Mutations in a nanobody directed at a ZPR1-type zinc finger protein

A tyrosine at the end of a helix, the only aromatic residue at the site, marks this surface of the zinc finger ZPR1-type domain-containing protein from Methanonatronarchaeia. The binder is a nanobody of 117 residues. All structures and changes in binding described here come from computation, and none has been measured.

Target sequence: MSSEKKGENTVTEEIVVSSREDLFIEVDRPAEGVLKVPELGVEITPGPAESEPLSDIMDLLTRIEGVLTSYVGESKRKKELLQKISQIKSGKKTITVVIEKPQE

Starting nanobody: QVQLQESGGGLVQAGGSLRLSCAASGSISSFDALGWYRQAPGKQRELVAVIVSGFLIRADSVKGRFTISRDNAKNTVYLQMDSLRPEDTAVYYCNARNYDDDDNNYWGQGTQVTVSS

Numbering is sequential along each chain rather than by an antibody scheme. The tyrosine is target Tyr71, initially surrounded by binder Asp32, Ala33, Val52, Arg97 and Tyr99. The binder's CDR2 runs alongside the target strand from Gly41 to Ile44, pairing backbone to backbone, while binder Phe55 and Ile57 reach toward the helix. Every mutation is in the binder and is made on the running best, at first the starting nanobody.

Design 1. The CDR2 variant p.Ser53Tyr + p.Phe55Leu + p.Leu56Tyr is a far poorer predicted binder. Originally, Ser53 hydrogen-bonds through its backbone to target Arg29, Phe55 lies among target Ile44, Arg63, Ile64 and Val67, and Leu56 pairs with target Glu43. The variant cannot be placed reliably, so its contacts are unknown and no single mutation can be blamed.

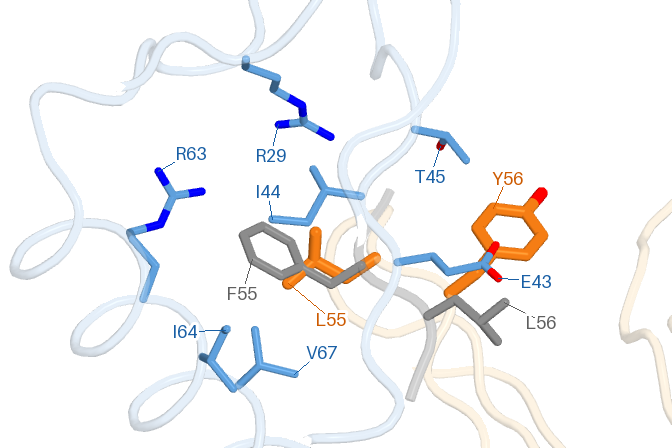
Mutations p.Phe55Leu + p.Leu56Tyr laid onto the earlier pose near target Glu43, Ile44 and Val67, with old side chains gray, new ones orange and target residues blue. These views use one predicted model apiece and draw its polar contacts as dashes; the text counts only contacts that most of the models share.

Design 2. With p.Val50Ile + p.Ala59Gly + p.Tyr99Phe, the nanobody scores far below the running best. In CDR2, Val50 and Ala59 only graze target Val72 and Arg77, respectively, while Tyr99 in CDR3 rests against target Tyr71. The chemical changes are small, yet no dependable pose emerges to explain the loss.

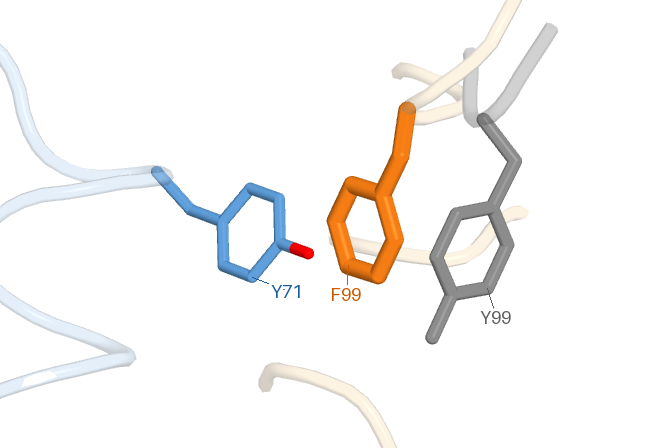
Mutation p.Tyr99Phe beside target Tyr71.

Design 3. The pair p.Ser53Thr + p.Tyr99Phe is predicted to impair binding. The pose is again uncertain, leaving the fate of the contacts with target Arg29 and Tyr71 unknown. Sharing Phe99 with design 2 casts suspicion on that residue, but neither design tests it alone.

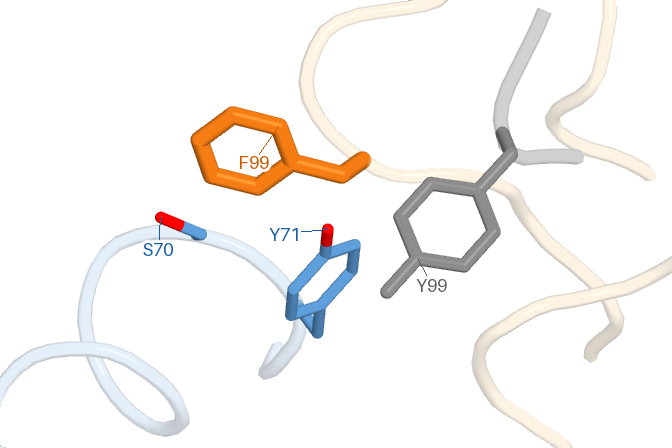
Mutation p.Tyr99Phe laid onto the earlier pose beside target Ser70 and Tyr71.

Design 4. Mutation p.Arg58Tyr is predicted to improve binding and becomes the running best. This CDR2 position keeps its backbone hydrogen bonds to target Gly41 and Arg77, but trades a salt bridge with target Glu43 for ring packing against the same residue. A rigid ring covering the glutamate may be worth more than a flexible ion pair that competes with water.

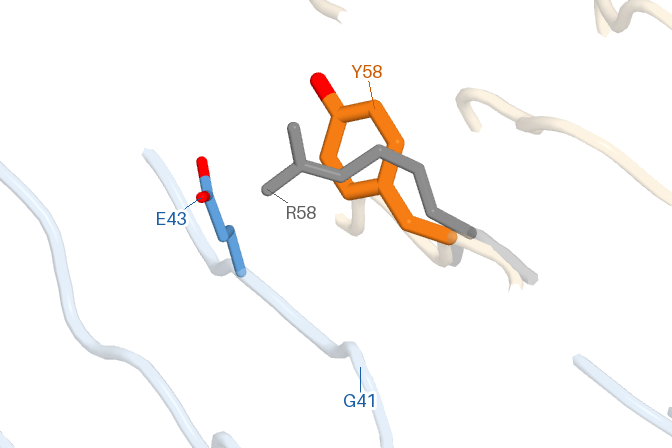
Mutation p.Arg58Tyr with target Gly41 and Glu43.

Design 5. Adding p.Gly54Tyr + p.Asn104Trp gives a better predicted binder, and both are carried forward. Gly54 offers only backbone hydrogen bonds to target Thr45. Tyr54 retains the backbone pairing, leans on target Arg29 and Ile44, and hydrogen-bonds to target Arg63, although binder Ser53 loses its bond to Arg29. CDR3 position 104 makes no lasting contact before or after, so Tyr54 is the likelier contributor, though it is not isolated.

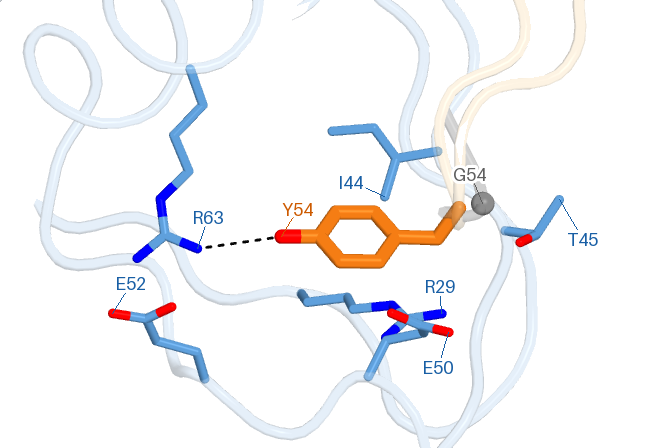
Mutation p.Gly54Tyr among target Arg29, Ile44, Thr45 and Arg63.

Design 6. The combination p.Ala33Ser + p.Tyr99Ile scores level with the running best and is not kept. In CDR1, Ser33 turns a glancing contact with target Tyr71 into packing and a hydrogen bond to its backbone. Ile99 still meets Tyr71 but loses the contact Tyr99 has with target Ser70. An aromatic ring at binder position 99 appears dispensable in this setting.

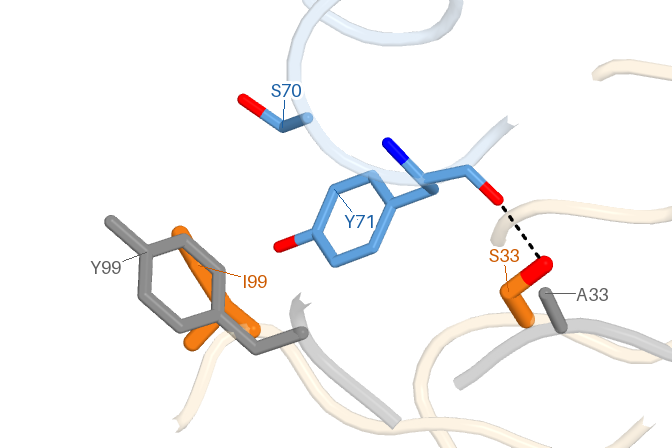
Mutations p.Ala33Ser + p.Tyr99Ile with target Ser70 and Tyr71.

Design 7. On its own, p.Phe55Tyr is predicted to be harmless but no help, so the running best stands. The ring stays against target Ile44, Ile64 and Val67 while losing Arg63. Neighbouring binder Tyr54 gives up its hydrogen bond to Arg63 and gains contact with target Gly47, Pro48 and Ser51. The hydrophobic patch seems to tolerate the added hydroxyl.

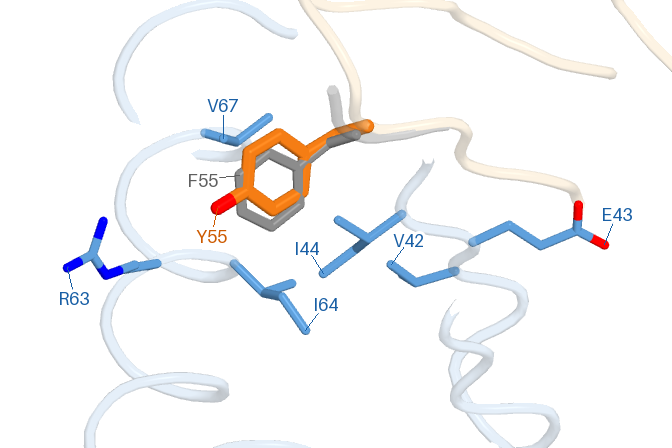
Mutation p.Phe55Tyr near target Ile44, Arg63, Ile64 and Val67.

Design 8. Predicted binding is essentially unchanged by p.Arg97Leu, which is set aside. In the running best, this CDR3 arginine only brushes target Tyr71, Val72 and Gly73. Leucine settles against Tyr71, as does binder Ala33, and binder Tyr54 picks up target Ser51 and Glu52. The positive charge apparently contributes little.

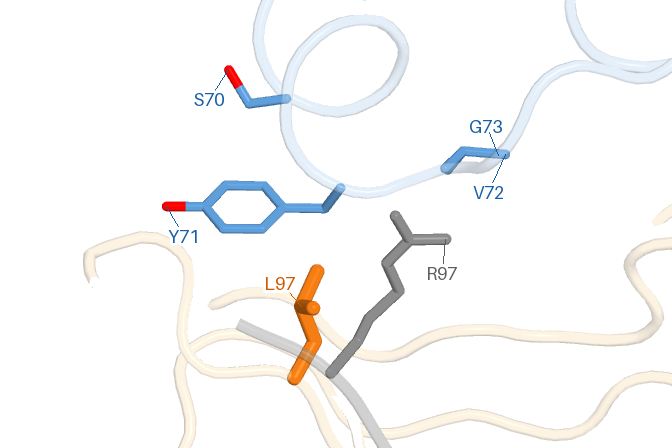
Mutation p.Arg97Leu near target Tyr71, Val72 and Gly73.

Design 9. Together, p.Tyr54Gly + p.Leu56Phe are predicted to be very harmful. Gly54 loses the ring's packing on target Arg29 and Ile44 and the hydrogen bonds to target Thr45 and Arg63. Phe56 reproduces leucine's contacts with target Glu43 and Thr45. The visible damage is at position 54, although the phenylalanine may share responsibility.

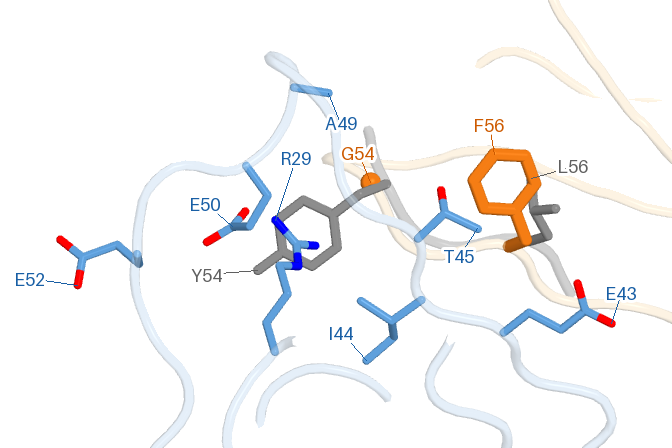
Mutations p.Tyr54Gly + p.Leu56Phe with target Arg29, Glu43, Ile44 and Thr45.

Design 10. The double reversion p.Tyr54Gly + p.Tyr58Arg scores far below the running best. The salt bridge with target Glu43 returns, as does binder Ser53's hydrogen bond to target Arg29, but the packing of both rings is gone. Only Trp104 now distinguishes this design from the start, so it evidently cannot sustain the predicted gains alone.

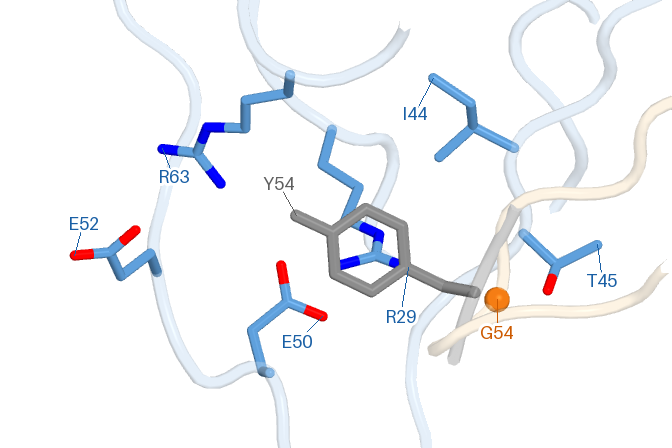
Mutation p.Tyr54Gly near target Arg29, Ile44, Thr45 and Arg63.

Design 11. Combining p.Ser53Lys + p.Tyr54Trp + p.Tyr58Val is predicted to impair binding severely. Lys53 reaches target Tyr71, where serine has no stable contact, and Trp54 extends to target Glu52 and Leu54 while losing the bond to Arg63. Val58 keeps its backbone bonds but no longer covers target Glu43, and binder Leu56, Ile57 and Tyr99 also shed contacts. Uncovering Glu43 is one plausible cause.

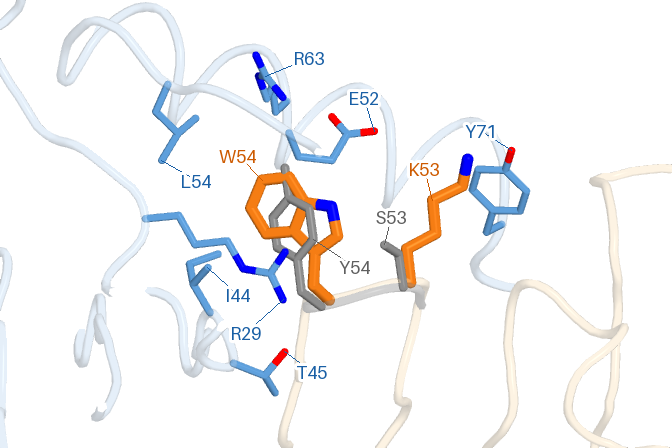
Mutations p.Ser53Lys + p.Tyr54Trp with target Arg29, Glu52, Leu54 and Tyr71.

Design 12. Taken alone, p.Ala33Ser scores about the same as the running best, which is retained. The serine again replaces alanine's faint contact with a hydrogen bond to the backbone of target Tyr71. That bond may only repay the cost of taking a hydroxyl out of water.

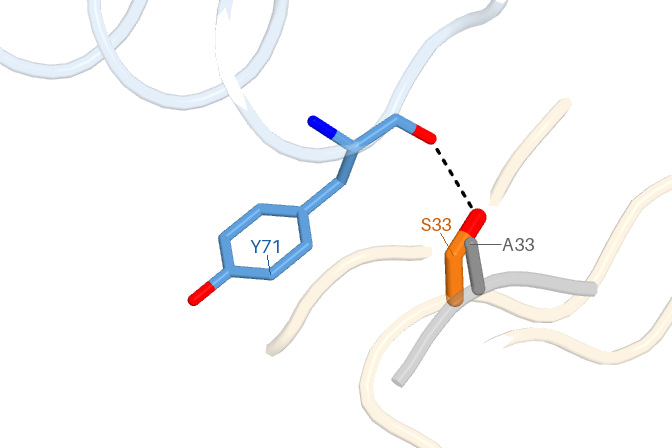
Mutation p.Ala33Ser beside target Tyr71.

Design 13. The triple mutant p.Ala33Ser + p.Phe55Tyr + p.Arg97Leu is a better predicted binder and becomes the running best. Ser33 bonds to the backbone of target Tyr71, Tyr55 holds target Ile44, Ile64 and Val67 but not Arg63, and Leu97 only skims Tyr71. Binder Tyr54 exchanges its bond to target Arg63 for contact with Gly47, while Ile57 loses target Val42 and Tyr99 loses target Ser70. Each mutation is neutral alone, so small effects may add up, but the contacts do not clearly explain the gain.

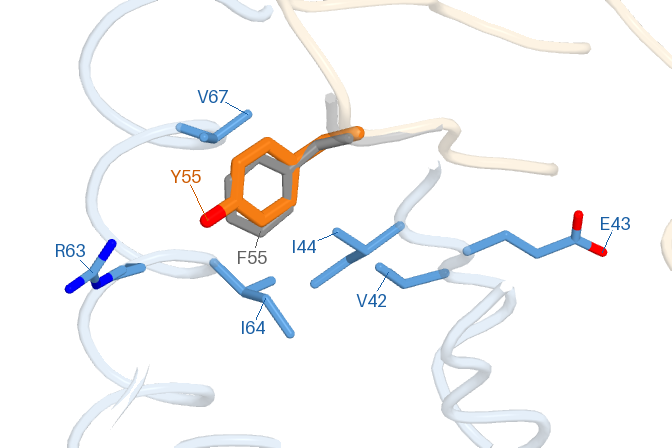
Mutation p.Phe55Tyr among target Ile44, Arg63, Ile64 and Val67.

Design 14. Enlarging two CDR2 residues with p.Val52Leu + p.Leu56Phe yields a much poorer predicted binder. Leu52 meets target Val67 and Tyr71 just as valine does, and Phe56 keeps leucine's contacts with target Glu43 and Thr45. Crowding is conceivable, but the unchanged contacts offer no explanation.

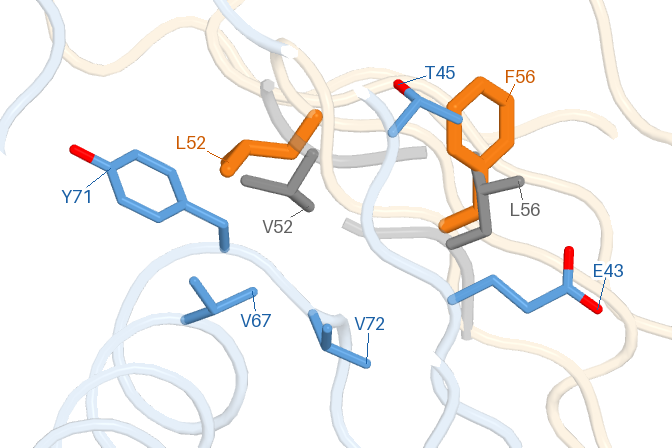
Mutations p.Val52Leu + p.Leu56Phe with target Glu43, Thr45, Val67 and Tyr71.

Design 15. The changes p.Tyr55Trp + p.Tyr58Gln are predicted to be strongly harmful. Trp55 keeps tyrosine's partners and adds target Val42, Leu60 and Arg63. Gln58 retains the backbone pairing with target Gly41 but loses Glu43 and Arg77, and binder Leu56 slips off target Thr45. Either the indole is too bulky, or its wider reach fails to offset the losses at position 58.

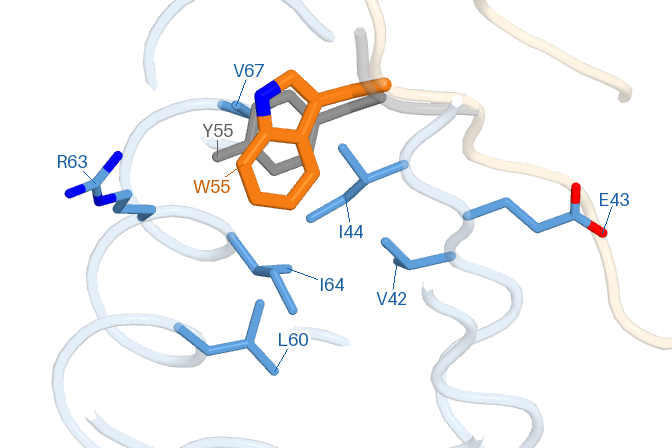
Mutation p.Tyr55Trp among target Val42, Ile44, Leu60, Arg63, Ile64 and Val67.

Design 16. Mutation p.Leu56His makes no appreciable difference to predicted binding and is not adopted. Histidine keeps the backbone pairing with target Glu43 and the contact with Thr45, but its side chain leaves Glu43. Binder Tyr54 loses some contacts, while Ile57 regains target Val42. Position 56 seems to accept a modest polar ring while the backbone stays paired.

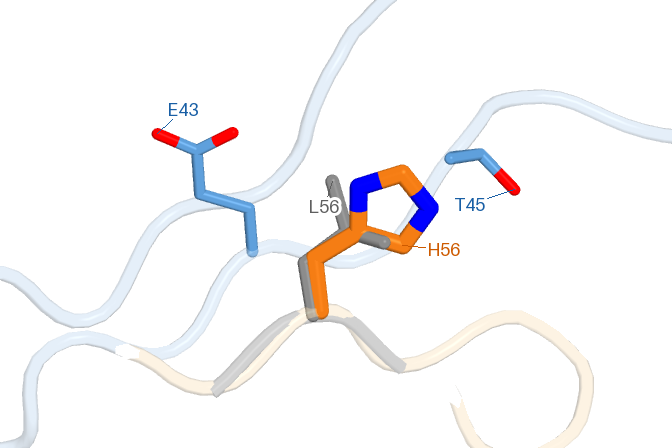
Mutation p.Leu56His with target Glu43 and Thr45.

Design 17. With p.Tyr55Ser + p.Ile57Phe, the design scores well below the running best, by a large margin. The nanobody adopts a different pose: Ser55 leaves the hydrophobic patch to hydrogen-bond with target Thr62 and Lys89, and position 57 moves from target Leu68 to Gly66. Removing one hydrophobic anchor while enlarging the other probably spoils the original fit.

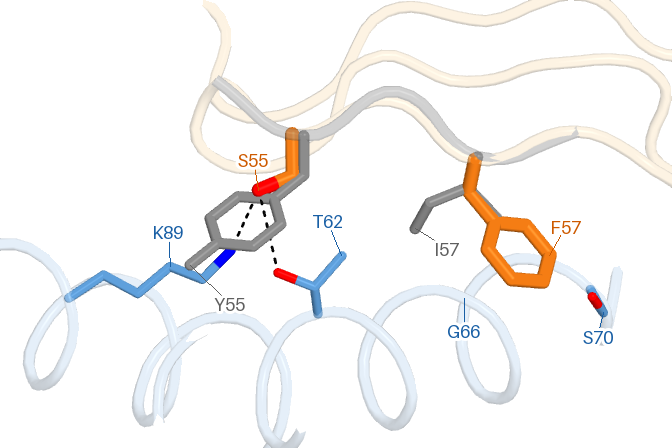
Mutations p.Tyr55Ser + p.Ile57Phe, with the old binder laid onto the new pose, near target Thr62, Gly66 and Lys89.

Design 18. The single change p.Tyr58Met is predicted to impair binding greatly. Methionine preserves the backbone bonds to target Gly41 and Arg77 but does not cover Glu43, and binder Leu56 loses target Thr45. Hydrophobicity alone thus seems insufficient. A preference for a flat ring also fits the results with arginine, valine and glutamine here.

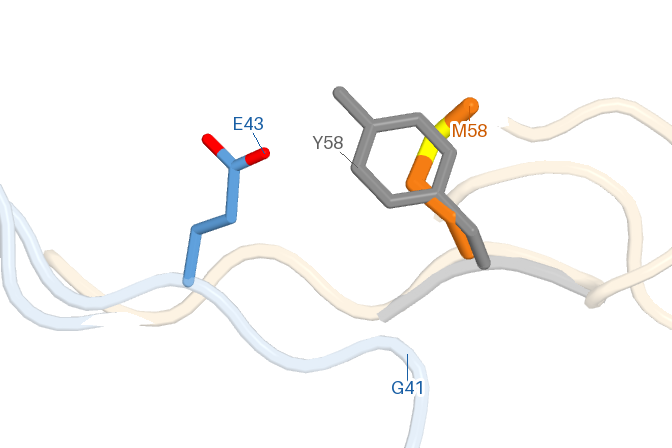
Mutation p.Tyr58Met with target Gly41 and Glu43.

Design 19. The variant p.Ser53Thr + p.Tyr54Gly is a far poorer predicted binder. Thr53 gains a backbone hydrogen bond to target Arg29, and Gly54 keeps the bonds to target Thr45. The ring's contacts with target Gly47 and Pro48 vanish, however, and binder Leu56 loses Thr45. Every return to glycine fares badly, suggesting that the side chain matters, though each comes with another mutation.

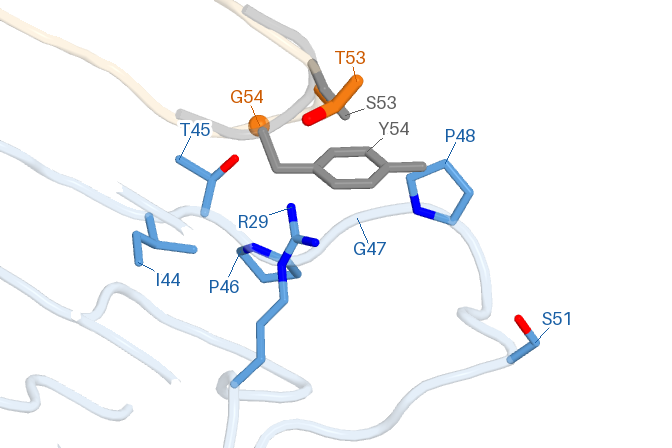
Mutations p.Ser53Thr + p.Tyr54Gly near target Arg29, Thr45, Gly47 and Pro48.

The best overall is design 13, a far better predicted binder than the start, with a confidently modelled interface. It carries p.Ala33Ser + p.Gly54Tyr + p.Phe55Tyr + p.Arg58Tyr + p.Arg97Leu + p.Asn104Trp.

Final nanobody: QVQLQESGGGLVQAGGSLRLSCAASGSISSFDSLGWYRQAPGKQRELVAVIVSYYLIYADSVKGRFTISRDNAKNTVYLQMDSLRPEDTAVYYCNALNYDDDDWNYWGQGTQVTVSS

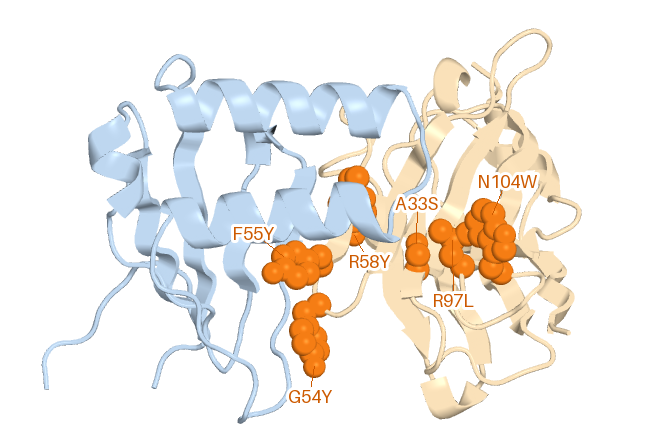
The whole final complex, with the target pale blue, the binder pale orange and side chains that differ from the start as orange spheres.

The predictions favor a CDR2 whose backbone pairs with target Gly41, Glu43 and Thr45 through binder positions 58, 56 and 54. The clearest side-chain preference is tyrosine at 58, lying over target Glu43. Tyrosine is also favored at 54, where it finally rests on target Gly47 and Pro48. Position 55 suits phenylalanine or tyrosine against target Ile44, Ile64 and Val67, with binder Ile57 on target Leu68, and position 56 accepts leucine or histidine. Around target Tyr71, the favored design has binder Asp32, Ser33, Val52 and Tyr99, with Ser33 and Leu97 predicted to help only in combination with Tyr55.

The predictions disfavor losing the ring at binder position 58, even for a salt bridge. On the weaker evidence of combined mutations, they also argue against glycine at 54, leucine, serine or tryptophan at 55, phenylalanine at 56 or 99, and larger residues at 52 and 57. Additional contacts alone are no sign of a better predicted binder on this surface.